Nanobody design against the Brevundimonas head-tail joining protein

Target sequence: MAGLSERRARILASVYRTFGEAATWTPIAGGSAVPATVRRVVGEAVLNWGESEAVVPTLTLRVRVSEVASPSEGDLVTFGADLIRLIAEPRLEPLGLEWLCEAKASAT

Starting nanobody, numbered sequentially along its chain: EVQLVESGGGLVQTGDSLRLSCAASGSSFELDLMAWFRQAPGKQRELVARVLSDDSTDYADFAKVRFTISRDTAKQTVYLQMSSLRPEDTAVYYCAVAVFTRKYWGQGTQVTVSS

Folding the sequences together gives this model.
């Protein structure tokens, strides 16, 4: 009998079929690059800097734990010609199904 | 990760010009914001000028006329051109950069303007 976690996984699979992008995940620590379906989520954050504020663009990569088990700061995620690098240690979302990875475009 | 090295400070006279430089290293990604701050003895650190990745700039009121911030993206270097220096500009000048909301600071370079 399917439980809540199985249903959530099926819903998540549908989201990735619709909005995910094919990518190659290359670990900073070495080892083989792996294919993954990754969601790029663009946002904005407020940077408080003394007496002034700036709005800065943000990018979060979301990837399922089942596709990338142990992502790390510095990992390279390639979407065709776009090189995107993780800039912080990934966080696991509360349900444990996806990694949340702060990232930026990278020259290398 | 990001390391900042400031240079160009020193002792100058009222009316002189000085150019500060700050090179960022240890990063292969674009910096969202580069800035100069200053801190005079007994005062709080204050923004002098900043430049964002789209080259938009913002200046403190005291700096708008006399100081110019610029950057060289290829070298990941930010500059502060200071003109018509006054004794009240005497301070330690700090380079700062941001990636996202993460801030990185340099060690500072002393600028002393004598009358």
């Amino acid at each position: 009998m399917a439980g809540l976690s199985e249903r959530r996984a099926r819903i998540l699979a549908s989201v990735y079929r619709t909005f995910g992008e094919a990518a190659t995940w290359t670990p900073i620590a070495g080892g083989s690059a792996v294919p993954a379906t990754v969601r790029r989520v663009v946002g904005e954050a407020v940077l408080n800097w003394g007496e002034s504020e700036a709005v800065v663009p943000t990018l979060t990569l979301r990837v399922r734990v089942s596709e990338v088990a142990s992502p790390s700061e510095g990992d390279l995620v390639t979407f065709g010609a776009d090189l995107i690098r993780l800039i912080a240690e990934p966080r696991l979302e509360p349900l444990g199904l996806e990694w949340l990875c702060e990232a930026k475009a990278s020259a290398t | 990760e990001v390391q900042l090295v400031e240079s160009g400070g020193g002792l100058v006279q009222t009316g002189d010009s000085l150019r500060l430089s700050c090179a960022a290293s240890g990063s292969s990604f674009e910096l969202d914001l580069m800035a100069w701050f200053r801190q005079a003895p007994g005062k709080q650190r204050e923004l002098v000028a900043r430049v964002l990745s789209d080259d938009s700039t913002d200046y403190a009121d005291f700096a708008k006329v006399r100081f110019t911030i610029s950057r060289d993206t290829a070298k990941q270097t930010v500059y502060l051109q200071m003109s018509s220096l006054r004794p009240e500009d005497t301070a330690v000048y700090y380079c700062a950069v941001a990636v996202f909301t993460r801030k990185y600071w340099g060690q500072g370079t002393q600028v002393t303007v004598s009358s």

All structures and effects on binding described here are computed predictions, not measurements.

1. What does p.Phe29Val, in the binder's CDR1, do to the starting design? Prediction: binding is essentially unchanged, and the starting design remains the reference. Phe29 rests against target Ile87 and Lys104, and valine keeps both partners while adding target Arg85. Nearby, binder Ser28 loses a hydrogen bond to target Ser106, and the backbone of binder Glu30 bonds to target Ala105 instead of Lys104. A smaller hydrophobic side chain seems sufficient in this setting.

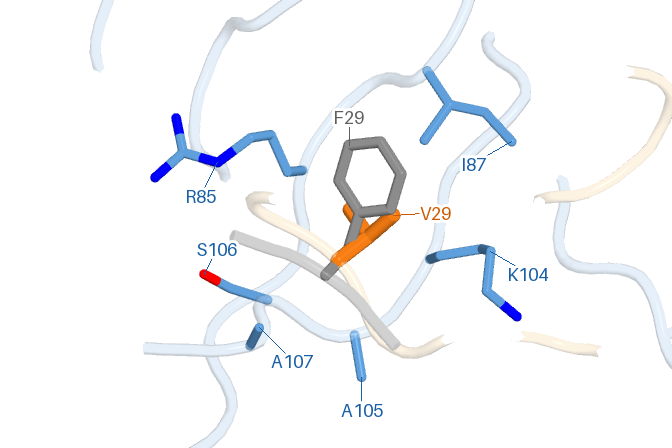
The p.Phe29Val site, with the old side chain gray, the new one orange, and target residues including Arg85, Ile87 and Lys104 blue. Dashes in these pictures mark polar contacts in a single prediction; the text goes by what most predictions agree on, which may be fewer bonds.

2. How does p.Asp32Thr + p.Thr101His, spanning CDR1 and CDR3, fare? Prediction: the candidate ranks lower and is dropped. In the reference, binder Asp32 touches target Val56 and forms a salt bridge with target Lys104, while binder Thr101 lies against target Leu47. The candidate cannot be placed reliably, so its contacts are unknown. Neutral threonine cannot preserve the salt bridge, a plausible cost, but the bulkier histidine may also contribute.

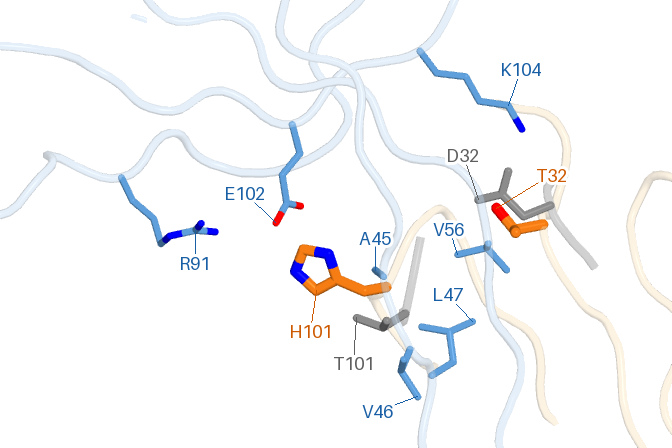
The p.Asp32Thr + p.Thr101His sites, with target residues including Leu47, Val56 and Lys104.

3. What follows from p.Asp32Arg + p.Phe100Leu, in the same two loops? Prediction: binding is reduced, and the reference stands. Binder Phe100 had nestled against target Thr58, Ile87 and Glu102, and no dependable arrangement emerges after the replacements. Arginine puts a positive charge where binder Asp32 paired with target Lys104, so repulsion is a reasonable suspicion, although its effect is not separated from that of the leucine.

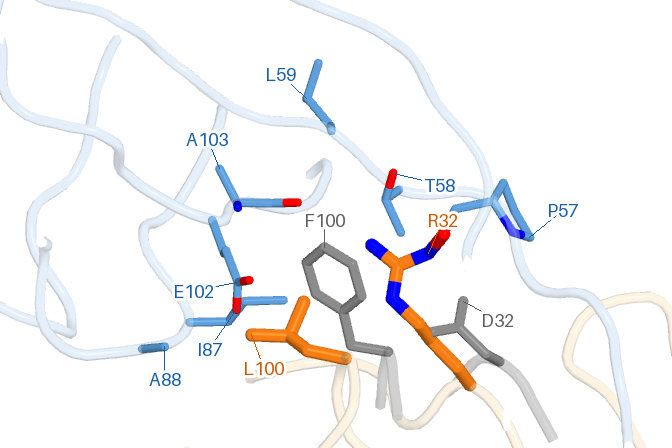
A view of p.Asp32Arg + p.Phe100Leu, with target Thr58, Ile87 and Glu102 among the residues drawn.

4. Where does p.Asp58Tyr, in CDR2, leave the design? Prediction: it comes out ahead and becomes the reference. Binder Asp58 only grazes target Ser52, whereas tyrosine lies against target Glu51 and Ser52 and hydrogen-bonds to Glu51. Binder Leu52 also gains contact with target Ala54, while binder Arg50 loses its bond to the backbone of target Glu53. The ring probably helps by covering a target loop that the short, acidic aspartate hardly reaches.

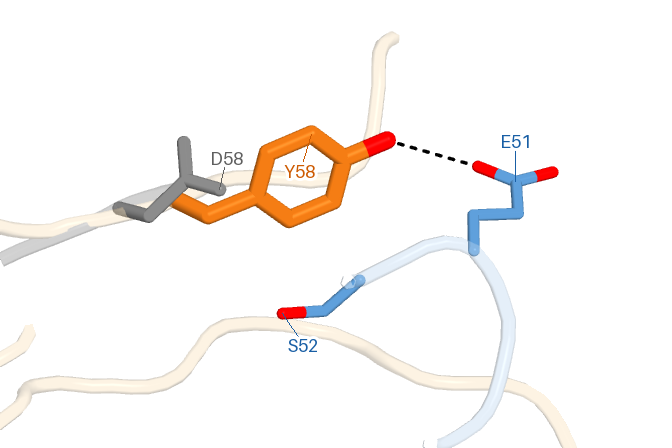
The p.Asp58Tyr replacement beside target Glu51 and Ser52.

5. With Tyr58 in the binder, what is the effect of p.Phe29Val? Prediction: the candidate ranks about level with the reference and is not kept. Valine meets target Ile87 and Lys104, as phenylalanine does. Elsewhere, binder Arg102 gains a salt bridge to target Glu73, while binder Phe100 loses touch with target Pro57 and Ala103. These and other small shifts bring no evident net benefit.

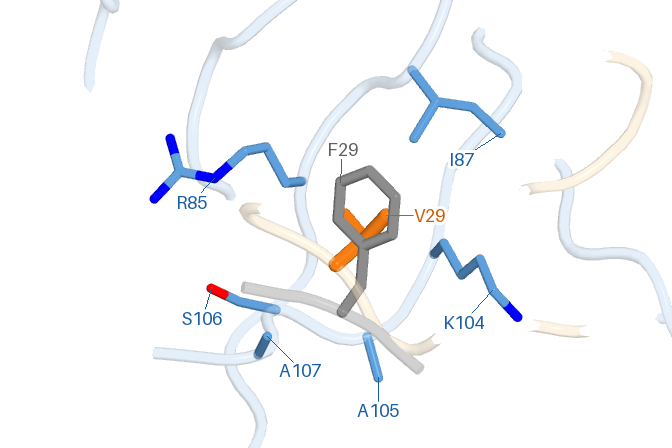
The p.Phe29Val site, with target Arg85, Ile87 and Lys104 through Ala107.

6. How does the design respond to p.Ala96Arg, at the base of CDR3? Prediction: a large loss, so alanine stays. Binder Ala96 sits against target Trp49, which in the starting design is also surrounded by binder Leu33, Ala35, Phe37, Ala98 and Trp105. With arginine, the complex has no trustworthy modelled arrangement. A long, charged side chain probably crowds the hydrophobic pocket that receives the target's indole ring.

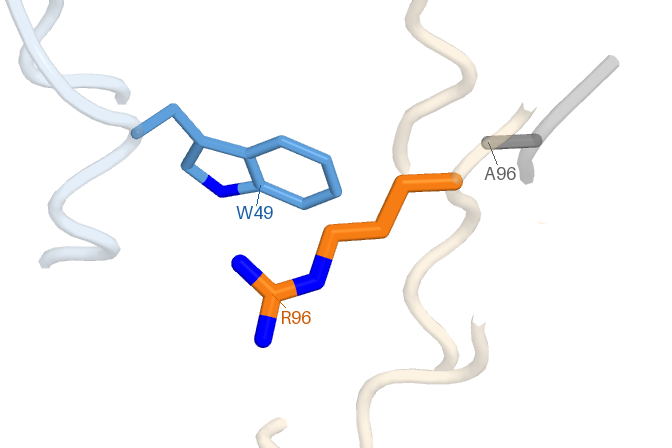
The p.Ala96Arg replacement next to target Trp49.

7. What comes of p.Ser28Trp in CDR1? Prediction: binding is about the same, and serine is retained. Binder Ser28 hydrogen-bonds to target Ser106 and pairs backbone to backbone with target Ala107. Tryptophan gives up those bonds and leans on target Ile28, Gly74 and Arg85 instead. The new surface contact appears to offset the lost polar bonds.

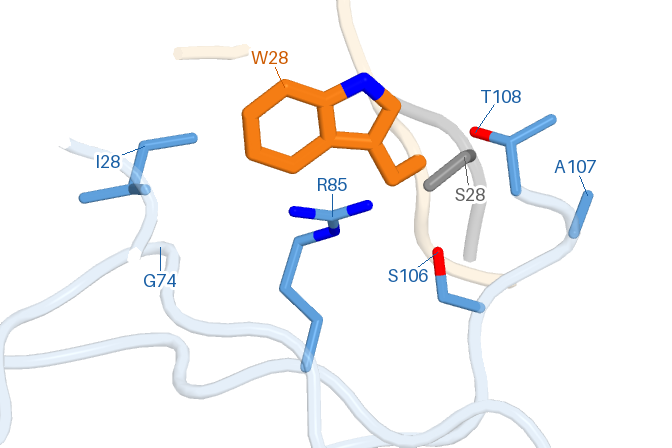
The p.Ser28Trp site, with target residues including Ile28, Gly74, Arg85 and Ser106.

8. How does p.Tyr58Trp, an exchange of aromatic rings in CDR2, compare? Prediction: there is no clear difference, so the reference keeps tyrosine. Tryptophan still covers target Glu51 and Ser52 but lacks the hydrogen bond to Glu51. Although a few contacts shift elsewhere, this suggests that a broad ring against the target loop matters more than the bond itself.

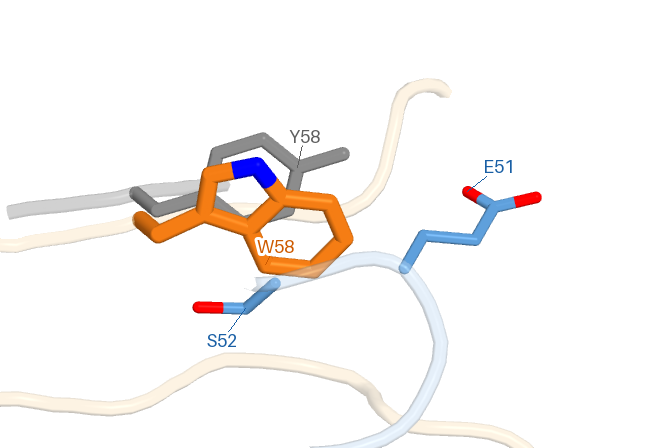
The p.Tyr58Trp replacement beside target Glu51 and Ser52.

9. And how does p.Tyr58Gly compare? Prediction: it comes out behind, and tyrosine again stays. Glycine has no side chain to lay over target Glu51 and Ser52 and makes no lasting contact. Binder Leu47 and Arg50 also lose their hold on target Ser52, and binder Leu52 parts from target Ala54. Taken with the aspartate and tryptophan results, this points to an aromatic ring supporting the whole patch.

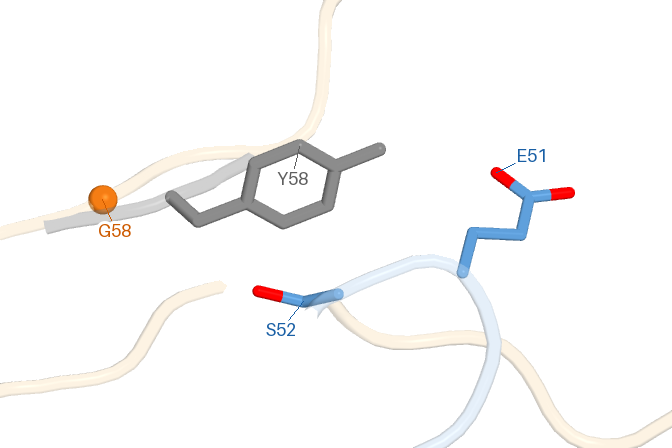
The p.Tyr58Gly replacement beside target Glu51 and Ser52.

10. What does p.Tyr104Pro do at the end of CDR3? Prediction: binding is reduced, and the replacement is set aside. Neither residue contacts the target consistently, so direct contacts do not explain the result. Elsewhere, binder Leu33, Leu52 and Val99 lose target Leu47, Ala54 and Lys104, respectively. Proline restricts the backbone and lacks an amide hydrogen, so it may alter how the loop and its neighbours are presented.

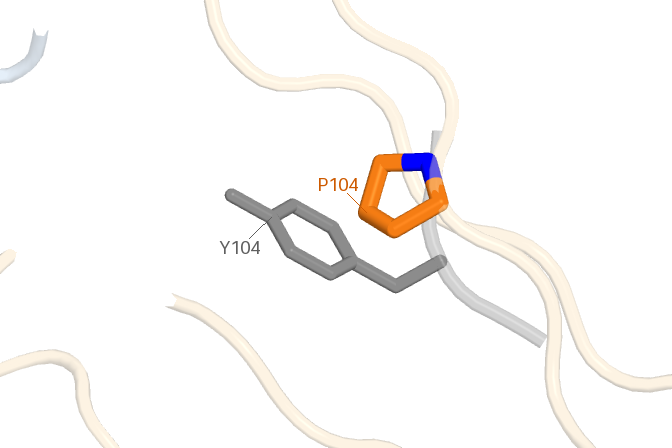
The p.Tyr104Pro site, with no target residue near enough to be drawn.

11. Where does p.Ser28Tyr, in CDR1, rank? Prediction: roughly level with the reference, which is retained. Tyrosine reaches target Ile28 and Arg85, keeps serine's backbone pairing with target Ala107, and has a backbone hydrogen bond with target Ser106. As with tryptophan, extra contact brings no evident reward, so this binder position appears tolerant of size.

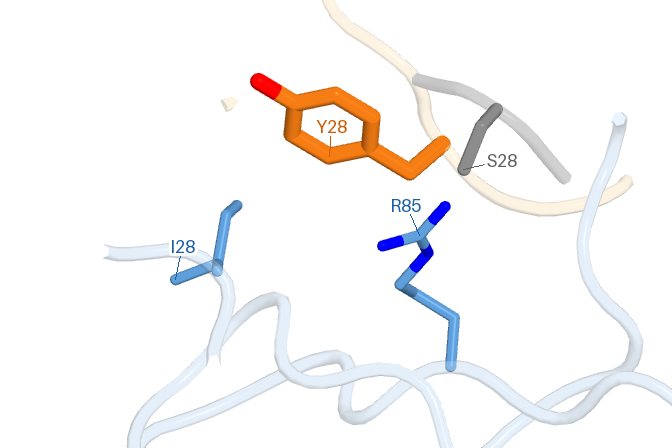
The p.Ser28Tyr site with target Ile28 and Arg85, the old binder superimposed on the new pose.

12. What is the effect of p.Thr101Trp in CDR3? Prediction: binding is improved, and this candidate becomes the reference. Threonine only brushes target Ala45, Val46 and Leu47, while tryptophan settles against target Ala45, Thr58 and Glu102. Its large ring probably helps by spanning several target strands. The predicted gain comes even though binder Lys103 loses its contacts with target Leu47 and Asn48, and binder Phe100 loses target Pro57.

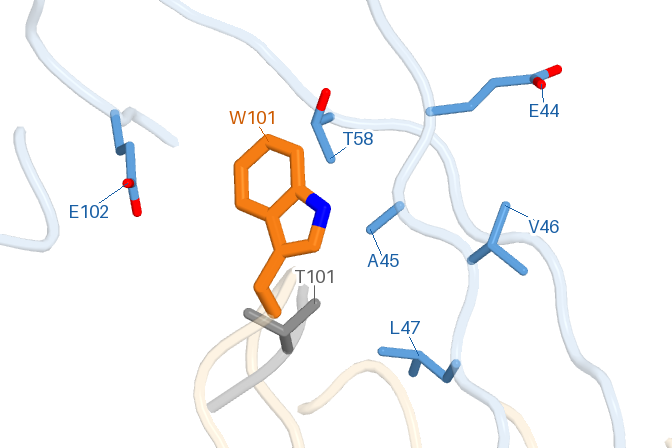
The p.Thr101Trp site, with target residues including Ala45, Thr58 and Glu102.

13. How does p.Arg50Gln + p.Ala98Val, in CDR2 and CDR3, fare? Prediction: it ranks far lower, and neither replacement is kept. In the reference, binder Arg50 hydrogen-bonds to target Ser52, and binder Ala98 touches target Trp49. The candidate's placement is too uncertain to read contacts from. Branched valine may crowd the target tryptophan, and the shorter glutamine may miss the serine, but the pair does not reveal which matters.

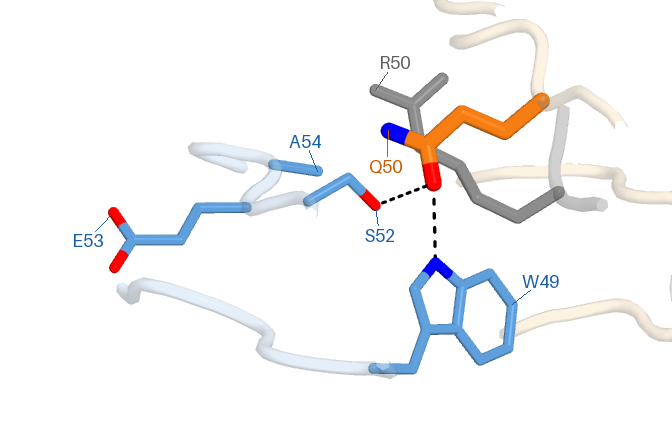
The p.Arg50Gln replacement, with target Trp49, Ser52, Glu53 and Ala54.

14. With Tyr58 and Trp101 in the binder, what does p.Phe29Val do? Prediction: a loss this time, leaving the reference as it is. Valine keeps target Ile87 and Lys104 and adds Arg85, so its own contacts do not explain the drop. Among several gains and losses elsewhere, binder Leu33 leaves target Leu47 and binder Tyr58 no longer rests on target Glu51. The effect of this replacement seems to depend on the surrounding sequence.

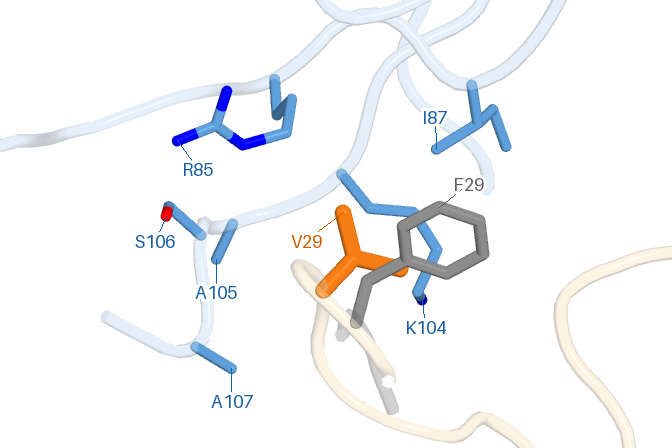
A view of p.Phe29Val, with target residues including Arg85, Ile87 and Lys104.

15. What follows from p.Phe29Val + p.Val99Leu + p.Phe100Leu, across CDR1 and CDR3? Prediction: the candidate ranks higher, and all three replacements enter the reference. Binder Val29 keeps target Ile87 and Lys104 and adds Ser106. Binder Leu99 retains valine's contact with target Lys104 and also reaches Ile87. Binder Leu100 meets target Ile87 and Glu102, where phenylalanine met Thr58, Ile87, Ala103 and Lys104. Binder Arg102 switches its salt bridge from target Glu102 to Glu73. The three aliphatic side chains may fit well together around target Ile87, though none can be credited alone.

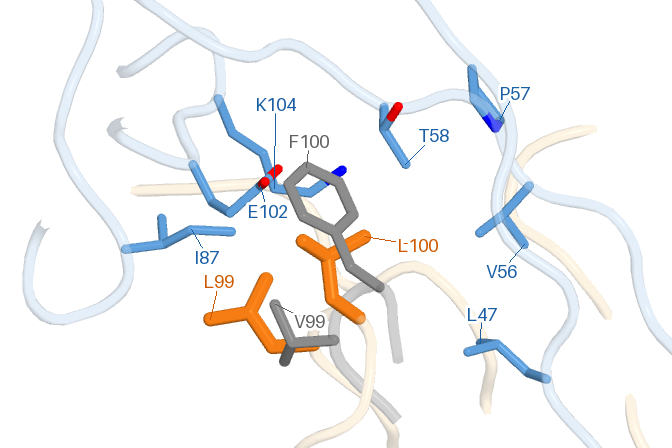
The p.Val99Leu + p.Phe100Leu sites, with target residues including Ile87, Glu102 and Lys104.

16. How does the design respond to p.Arg50Ile + p.Ala98Leu + p.Arg102Asn, in CDR2 and CDR3? Prediction: it falls far behind, and the reference holds. Beforehand, binder Arg50 bonds to target Ser52, binder Ala98 meets target Trp49, and binder Arg102 pairs with target Glu73. No reliable complex is obtained afterwards. Lost polar interactions and crowding at the target tryptophan are both plausible causes. As in candidate 13, binder positions 50 and 98 change together, so their effects remain entangled.

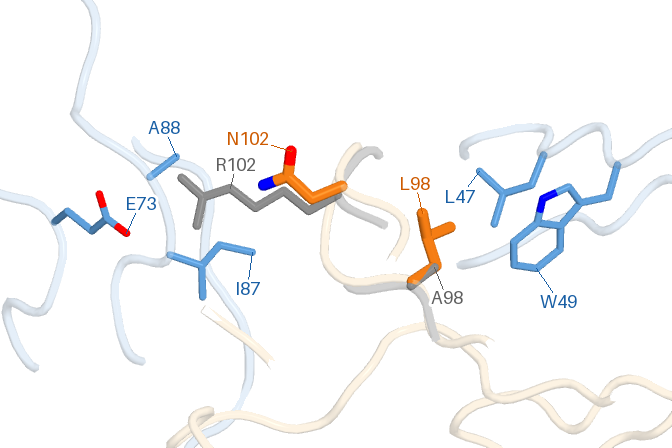
The p.Ala98Leu + p.Arg102Asn sites, with target residues including Trp49, Glu73 and Ile87.

17. What comes of p.Glu30Ile + p.Ala96Gly, in CDR1 and CDR3? Prediction: a gain, and both replacements are carried forward. Binder Glu30 scarcely reaches target Lys104, whereas isoleucine lies against target Ala105 and Ala107 and pairs with the backbone of Ala105. Binder Gly96 only skims target Trp49, which alanine had contacted more fully, and binder Ala35 loses that partner. Isoleucine is hydrophobic and favors extended backbones, which may suit this stretch of the target. Glycine could be helpful, neutral or a tolerated cost.

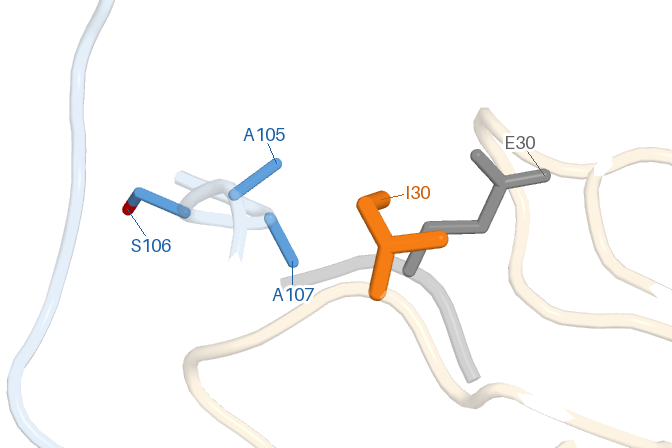
The p.Glu30Ile replacement beside target Ala105, Ser106 and Ala107.

The best design overall is candidate 17, which carries p.Phe29Val + p.Glu30Ile + p.Asp58Tyr + p.Ala96Gly + p.Val99Leu + p.Phe100Leu + p.Thr101Trp. It comes out far ahead of the starting design in the prediction, and its interface is modelled with confidence.

Final sequence: EVQLVESGGGLVQTGDSLRLSCAASGSSVILDLMAWFRQAPGKQRELVARVLSDDSTYYADFAKVRFTISRDTAKQTVYLQMSSLRPEDTAVYYCGVALLWRKYWGQGTQVTVSS

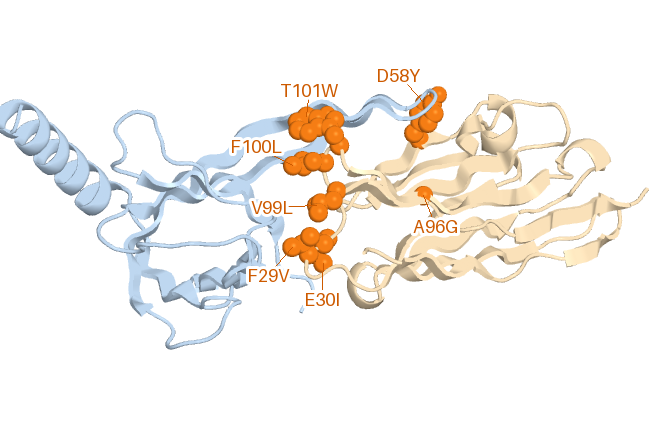
The whole final complex, with the target pale blue, the binder pale orange, and side chains that differ from the start as orange spheres.

The predictions favor a binder that leaves room for target Trp49 and surrounds it with mostly hydrophobic surface, supplied in the final design by binder Leu33, Phe37, Ala98, Lys103 and Trp105. Binder position 96 is best kept small, as alanine or glycine. Keeping binder Ala98 and Arg50 is also prudent, since both candidates that replace them show large predicted losses.

Around target Ile87 and Lys104, the predictions favor binder Val29, Leu99 and Leu100 as a set, with Asp32 supplying a negative charge for the lysine. Binder Ile30, tested only alongside Gly96, adds hydrophobic contact and backbone pairing at target Ala105. The clearest single gains in predicted binding come from placing aromatic rings where short side chains hardly reach: tyrosine at binder position 58, over target Glu51 and Ser52, where tryptophan does about as well, and tryptophan at binder position 101, which ends up against target Ala45 and Leu47.

The predictions argue against arginine at binder position 96, glycine at 58 and proline at 104, and, less certainly, against removing the acid at 32. Aromatic bulk at binder position 28 is tolerated but brings no predicted advantage.